Client: What chemical problem does this site pose? The target is a Syndetin C-terminal domain-containing protein from fabids, possibly just one domain, and I have an 84-residue minibinder.

Target: MLLQNNPAIVEDFFVLLVDSVPDVIEHLHRTTARSLLHINGYVDRIANAKWEVKELGLEHNGYVDLLLGEFKHYKTRLAHGGIHKEVQDRLLEYGVEIVAETLIEGLSRVKRCGDEGRALMSLDLQVLINGLQHFVPVNVKPKLQMVETAYYLPETEYVQTQVVGLINLVAAMKGWKRKTRLEVIEKIE

Starting binder: SSIKEIVKKLFEALKKLLDPTNDYEEKLKIAKEVYKFVNNMYDKFKKKPDDSKHKIRRIILLEQLEELLEVLKFFIKVIKEKMQ

A model of the two together, with the target as the first chain:
Amino acid sequence: MLLQNNPAIVEDFFVLLVDSVPDVIEHLHRTTARSLLHINGYVDRIANAKWEVKELGLEHNGYVDLLLGEFKHYKTRLAHGGIHKEVQDRLLEYGVEIVAETLIEGLSRVKRCGDEGRALMSLDLQVLINGLQHFVPVNVKPKLQMVETAYYLPETEYVQTQVVGLINLVAAMKGWKRKTRLEVIEKIE
Amino acid sequence: SSIKEIVKKLFEALKKLLDPTNDYEEKLKIAKEVYKFVNNMYDKFKKKPDDSKHKIRRIILLEQLEELLEVLKFFIKVIKEKMQ
Repeated sequence: MLLQNNPAIVEDFFVLLVDSVPDVIEHLHRTTARSLLHINGYVDRIANAKWEVKELGLEHNGYVDLLLGEFKHYKTRLAHGGIHKEVQDRLLEYGVEIVAETLIEGLSRVKRCGDEGRALMSLDLQVLINGLQHFVPVNVKPKLQMVETAYYLPETEYVQTQVVGLINLVAAMKGWKRKTRLEVIEKIE
Repeated sequence: SSIKEIVKKLFEALKKLLDPTNDYEEKLKIAKEVYKFVNNMYDKFKKKPDDSKHKIRRIILLEQLEELLEVLKFFIKVIKEKMQ
């Protein structure tokens, strides 16, 4: 009705929709990824892993293998979903972001962690990065590098270590730029 | 102004899909309603005569709506499978 009667209104309609639809598409991709890759239950498993180790072992924690299995199932589901490869690749990319957020939240809850515990966290992260890289067409490492800030904070920072971990989680959920998050974290340190 | 309301309603419906308190039956209902709304909008814009003033924006919008419909259809399929 309105679109038929006034050229200026038709132009405003096209401008508004073209500017708005990409945000809707992004939101739906993230919603779909979270519905398919339901791993928020791993937050507690990560937080309650044994990080107060006295000796550095050579084996990563078991949650890493479980997460890789979940991601493999996620990829298999996308491949059989009847969707174009570009959509599959976007959903895989968002899946890596969900894994990163899960790690940040879990690790930010760790209250005590010595040098051996941090080394174990680094081993876990490296195994996870290498495993995820087999499933995803984009470079996984940049998306997971921000996790490193979470495992250096519990032992090298103040009582406010968990506040920084929460800042990172909130920033990821609210779409803060990576530079802004890094600047806030550096300022606390 | 009614265009802004249409976009606002679309964003509001998509926010409900994120609400963890909604069960799969409610999510399915919302997703189907959004799909019908977007599909109707897509059909109307696809049938409009070309206007050289808006040709590029029309092409971009139609491609965006096609992608949105594809992801919505996949999401609906996923929710239906989880309910079985």

Consultant: The binder must cover a long, largely hydrophobic helical surface while accommodating the polar and charged groups along it. All structures and binding effects here are predicted, not measured.

Client: Take p.Phe75Met with p.Val78Pro. In the binder's third helix, Phe75 touches target Thr31 and Thr32, and Val78 touches target Leu36.

Consultant: Predicted affinity decreases sharply, and no reliable pose emerges. Proline may disrupt the helix, though the replacements are not separated.

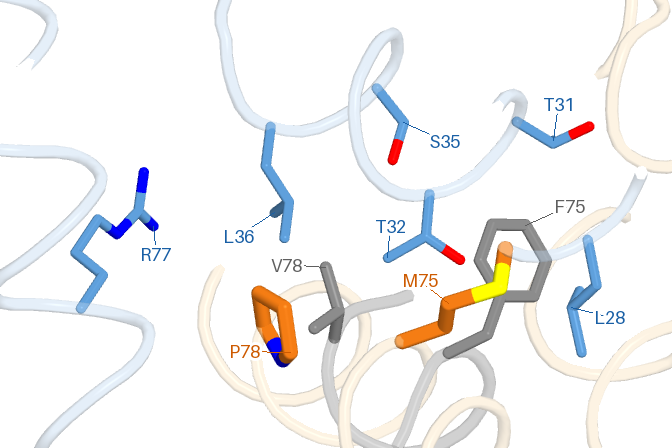
Replacements p.Phe75Met and p.Val78Pro near target Thr31, Thr32 and Leu36, with old side chains gray, new ones orange and target residues blue. Here and below, any dashes link polar atoms that lie close in one sampled model; the text goes by what most predictions agree on, which may be fewer bonds.

Client: What about p.Arg57Leu with p.Phe74Trp? Arg57 meets target Val15, while Phe74 sits among target Thr32, Leu36, Leu78, Gly81, Ile83 and Leu91.

Consultant: The pair ranks far worse, with the binder's placement uncertain. Tryptophan may fit that pocket poorly, but Leu57 could contribute.

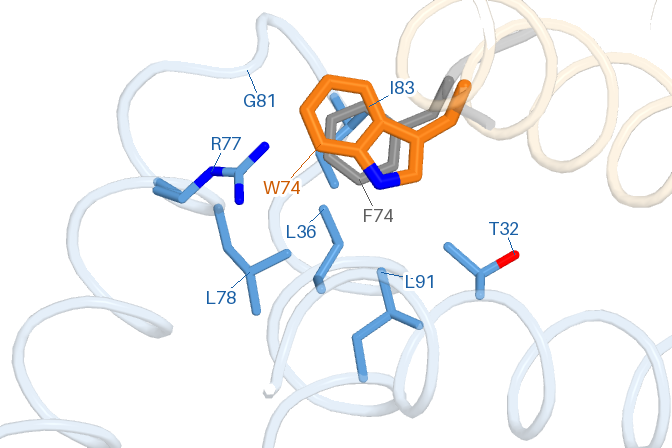
Replacement p.Phe74Trp among target Leu36, Leu78 and Ile83.

Client: And p.Lys15Arg with p.Gln64Lys? Lys15 has no consistent target contact; Gln64 lies against target Val21 and Pro22.

Consultant: They are predicted to be harmless, without gain. Arg15 stays unengaged, and Lys64 touches target Val21 and Ile25, its methylenes perhaps substituting for glutamine's.

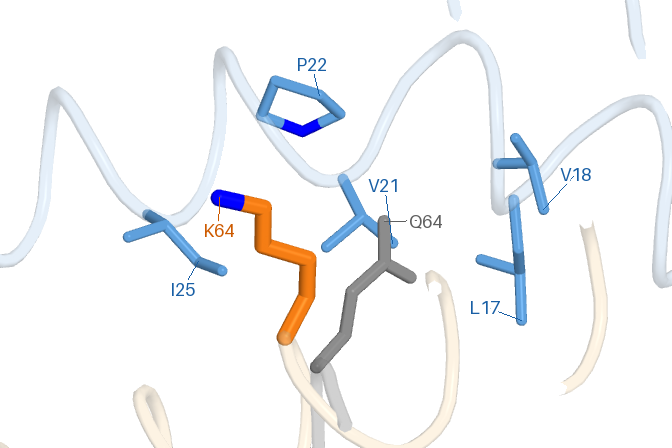
Replacement p.Gln64Lys beside target Val21, Pro22 and Ile25.

Client: How does p.Phe11Gln fare? That first-helix ring rests on target Ser20 and Val24.

Consultant: It ranks about level. Gln11 hydrogen-bonds to target Ser20, possibly offsetting the lost packing.

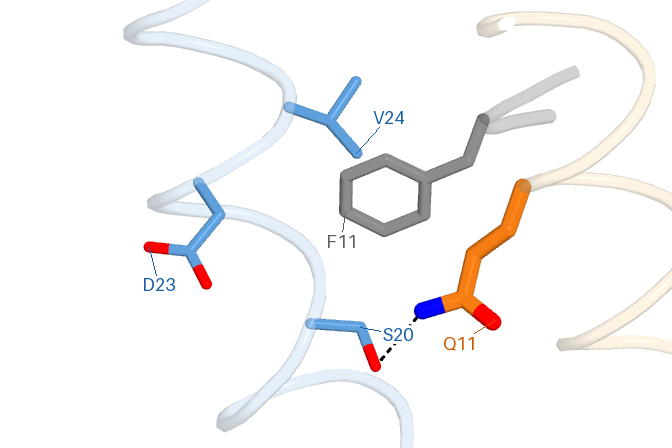
Replacement p.Phe11Gln near target Ser20 and Val24.

Client: Consider p.Phe45Val, p.Gln64Tyr and p.Glu67Trp. Second-helix Phe45 covers target Leu3, Phe13 and Phe14; Gln64 meets target Val21 and Pro22, and Glu67 target Ile25.

Consultant: This variant comes out far behind in the prediction, without a dependable pose. Lost aromatic packing or crowding by the new rings could be responsible.

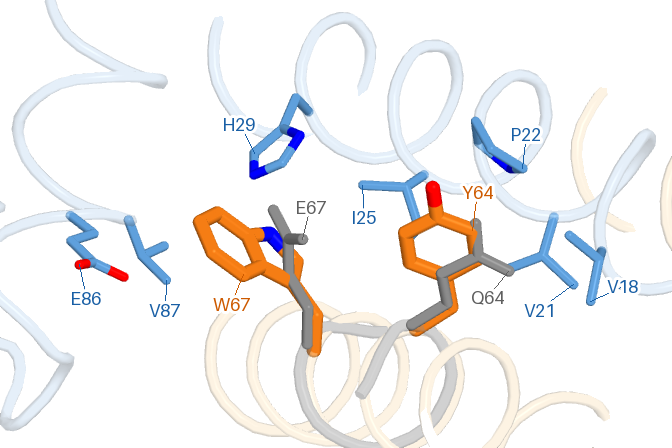
Replacements p.Gln64Tyr and p.Glu67Trp near target Val21, Pro22 and Ile25.

Client: What of p.His54Asn, in a binder loop touching target Glu11 and Phe14?

Consultant: Predicted affinity is essentially unchanged. Asn54 retains only target Phe14, suggesting the imidazole is dispensable here.

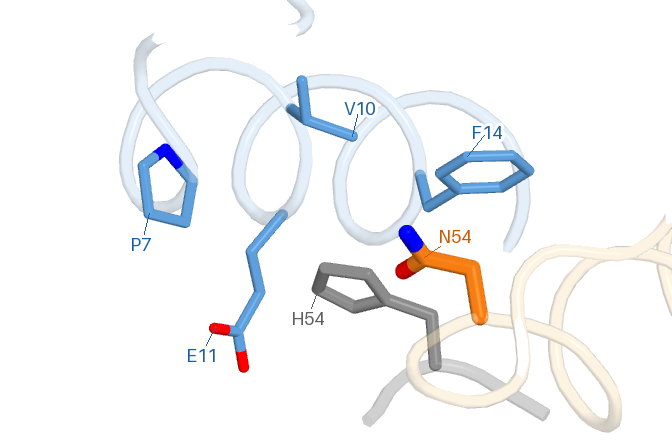
Replacement p.His54Asn near target Glu11 and Phe14.

Client: Now p.Phe11His, p.Phe74Tyr and p.Glu81Ser. Phe11 touches target Ser20 and Val24, Phe74 fills its pocket, and Glu81 forms a salt bridge with target Arg77.

Consultant: Together they are predicted to diminish binding, and the pose is unclear. Burying a hydroxyl or losing the bridge might cost, but no replacement is isolated.

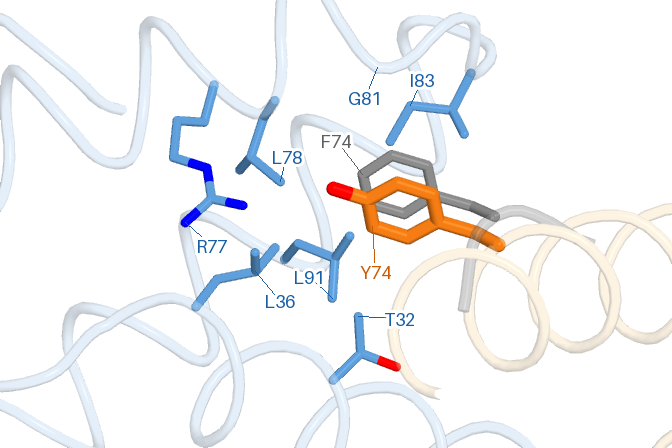
Replacement p.Phe74Tyr among target Leu36, Leu78 and Ile83.

Client: And p.Leu10Met? This first-helix leucine makes no steady contact with the target.

Consultant: The ranking hardly moves. Met10 makes none either, so the swap probably leaves the interface alone.

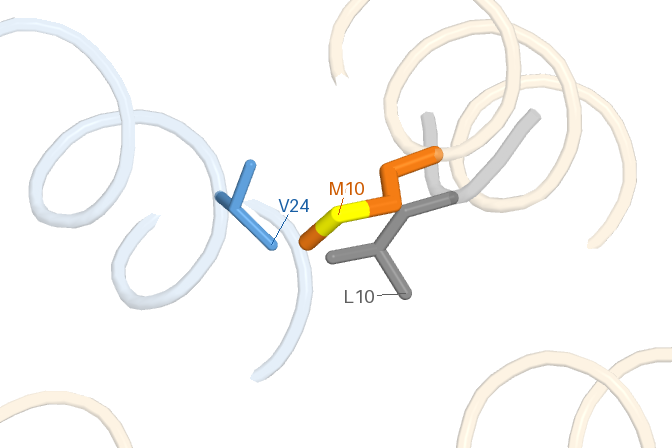
Replacement p.Leu10Met near target Val24.

Client: What does p.Phe74Ile do alone, in the pocket around target Leu36, Leu78 and Ile83?

Consultant: It is predicted to be harmful, leaving no trustworthy pose. Given the tryptophan and tyrosine variants too, I infer that the pocket prefers phenylalanine's size and flat, nonpolar shape. The starting binder remains the best design so far.

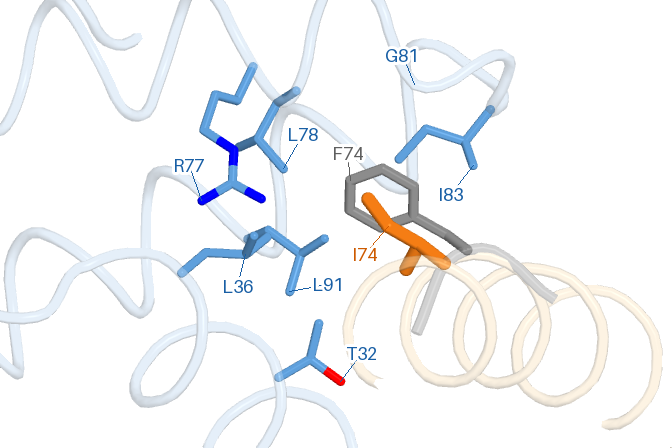
Replacement p.Phe74Ile among target Leu36, Leu78 and Ile83.

Client: Take p.Leu14Gln, p.Leu18Tyr and p.Gln64Ile. Leu14 touches target Val24, Leu18 target His27 and Thr31, and Gln64 target Val21 and Pro22.

Consultant: Predicted affinity decreases steeply, and the binder cannot be placed reliably. Polarity at position 14 or bulk at 18 may interfere; the cause is unresolved.

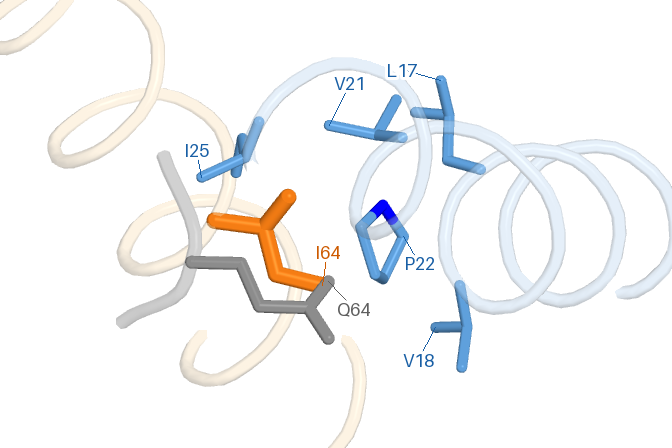
Replacement p.Gln64Ile near target Val21 and Pro22.

Client: How about p.Leu18Ala, at that first-helix contact with target His27 and Thr31?

Consultant: It ranks better and becomes the best design so far. Ala18 keeps only target Thr31. Perhaps a bulky hydrophobic group suits this polar spot poorly, though the contacts alone don't explain the gain.

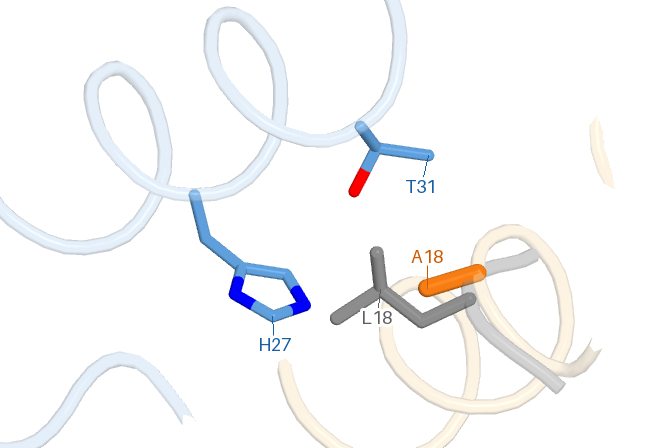
Replacement p.Leu18Ala beside target His27 and Thr31.

Client: On that background, what about p.Val7Met with p.Val78Glu? Val7 touches target Leu16 and Ser20; Val78 touches target Leu36.

Consultant: The pair is predicted to boost binding and is carried forward. Met7 reaches target Ser20, Val21 and Val24, while Glu78 keeps target Leu36 and adds a salt bridge to target Arg77. Either longer reach or charge pairing could help.

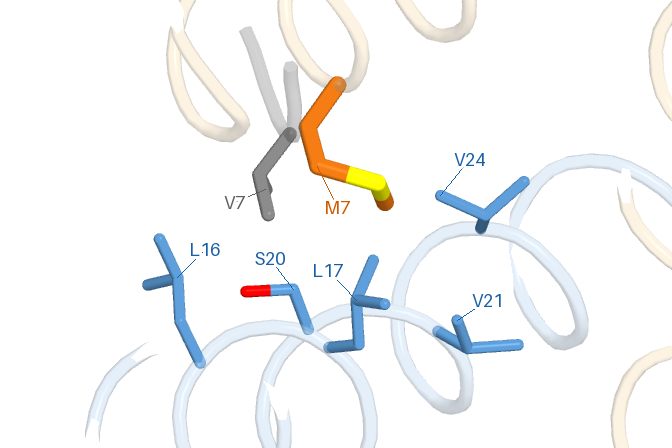
Replacement p.Val7Met near target Ser20, Val21 and Val24.

Client: Then p.Ile3Pro, p.Ala18Glu and p.Lys48Asn? Ile3 meets target Phe13, Leu16 and Leu17, Ala18 meets target Thr31, and loop residue Lys48 has no stable partner on the target.

Consultant: This variant comes out ahead in the prediction, so all three stay. Pro3 preserves those contacts, and proline is often tolerated in a helix's first turn. Asn48 remains unengaged. Glu18 hydrogen-bonds to target His27 and Thr31, a plausible but unisolated source of the gain.

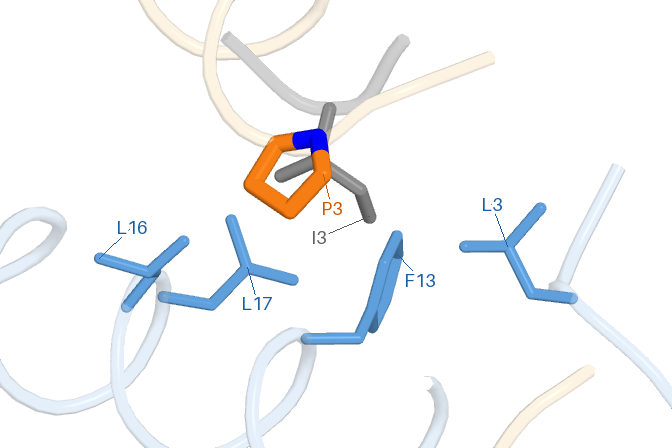
Replacement p.Ile3Pro beside target Phe13, Leu16 and Leu17.

Client: Consider p.Met7Leu, p.Arg57Lys and p.Glu67Val. Met7 now touches target Leu17, Ser20, Val21 and Val24. Arg57 lies on target Phe14 and Val15, Glu67 on target Ile25, and they form salt bridges with target Glu11 and Arg90, respectively.

Consultant: Predicted affinity increases, giving a new best design so far. Leu7 keeps target Leu17 and Ser20; Lys57 and Val67 keep their packing but lose the bridges. Valine may suit target Ile25, but the contacts offer no clear explanation.

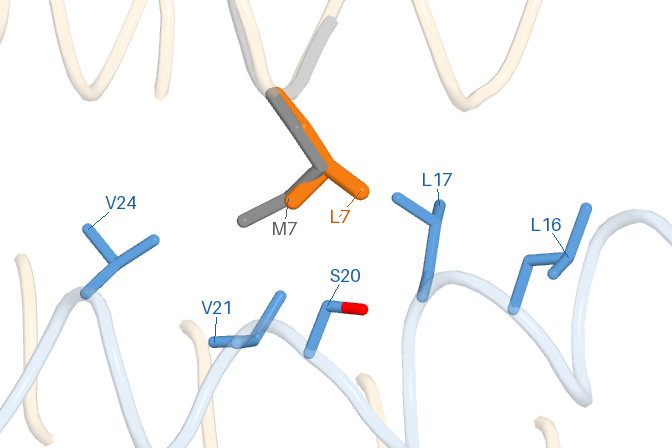
Replacement p.Met7Leu near target Leu17 and Ser20.

Client: What about p.Ser1Met, p.His54Asp and p.Phe75Leu? Ser1 grazes target Phe13. His54 touches target Val10, Glu11 and Phe14, hydrogen-bonding to that glutamate's backbone. Phe75 rests on target Thr32 and Ser35.

Consultant: The combination ranks worse. Met1 brushes target Gln4, Asp54 disengages, and Leu75 keeps only target Thr32. Since neutral asparagine was tolerated at 54, repulsion from target Glu11 is one possibility.

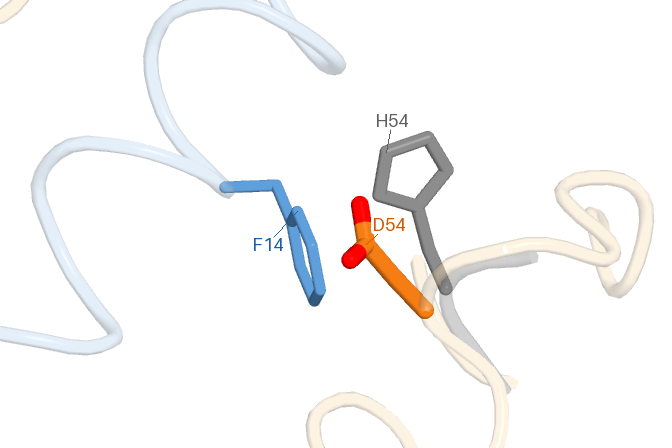
Replacement p.His54Asp near target Phe14, with the old binder laid onto the new pose.

Client: And p.Pro3Lys, p.His54Lys and p.Leu68His? Pro3 touches target Phe13, Leu16 and Leu17, His54 has the contacts just described, and Leu68 covers target Val21, Val24 and Ile25.

Consultant: They are predicted to be very harmful, and the pose shifts. Lys3 loses target Leu17, Lys54 forms a salt bridge with target Glu11, and His68 meets target Val24 and Leu28. Polar groups on hydrophobic patches may outweigh the new bridge.

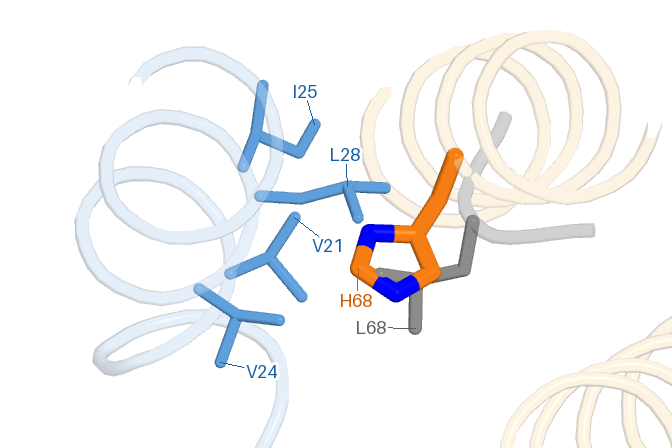
Replacement p.Leu68His among target Val21, Val24, Ile25 and Leu28.

Client: Which design leads overall?

Consultant: The one carrying p.Ile3Pro, p.Val7Leu, p.Leu18Glu, p.Lys48Asn, p.Arg57Lys, p.Glu67Val and p.Val78Glu. It ranks far better than the start, with a confidently predicted interface.

Final binder: SSPKEILKKLFEALKKLEDPTNDYEEKLKIAKEVYKFVNNMYDKFKKNPDDSKHKIKRIILLEQLEVLLEVLKFFIKEIKEKMQ

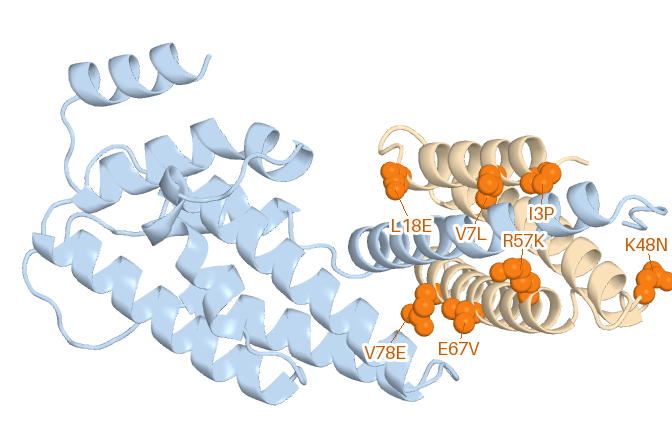
The final complex, with the target pale blue, the binder pale orange and side chains differing from the start as orange spheres.

Client: So what does this target want from a binder?

Consultant: The predictions favor Phe74 in the pocket around target Leu36, Leu78 and Ile83. They also favor nonpolar side chains at binder positions 3, 7, 14, 45, 61, 67, 68, 71 and 75, along the stretch from target Phe13 to Thr32, although these are not examined individually. Polar partners complete the modelled interface: binder Glu18 with target His27 and Thr31, Glu70 with target His84, and Glu78 and Glu81 with target Arg77. Binder positions 10, 11 and 54 tolerate some change.

The predictions argue most directly against isoleucine at binder position 74. On evidence from combined replacements, they also discourage larger rings there, proline at 78, bulky aromatics at 18, 64 and 67, charge at 54, and polar groups at 3, 14 and 68.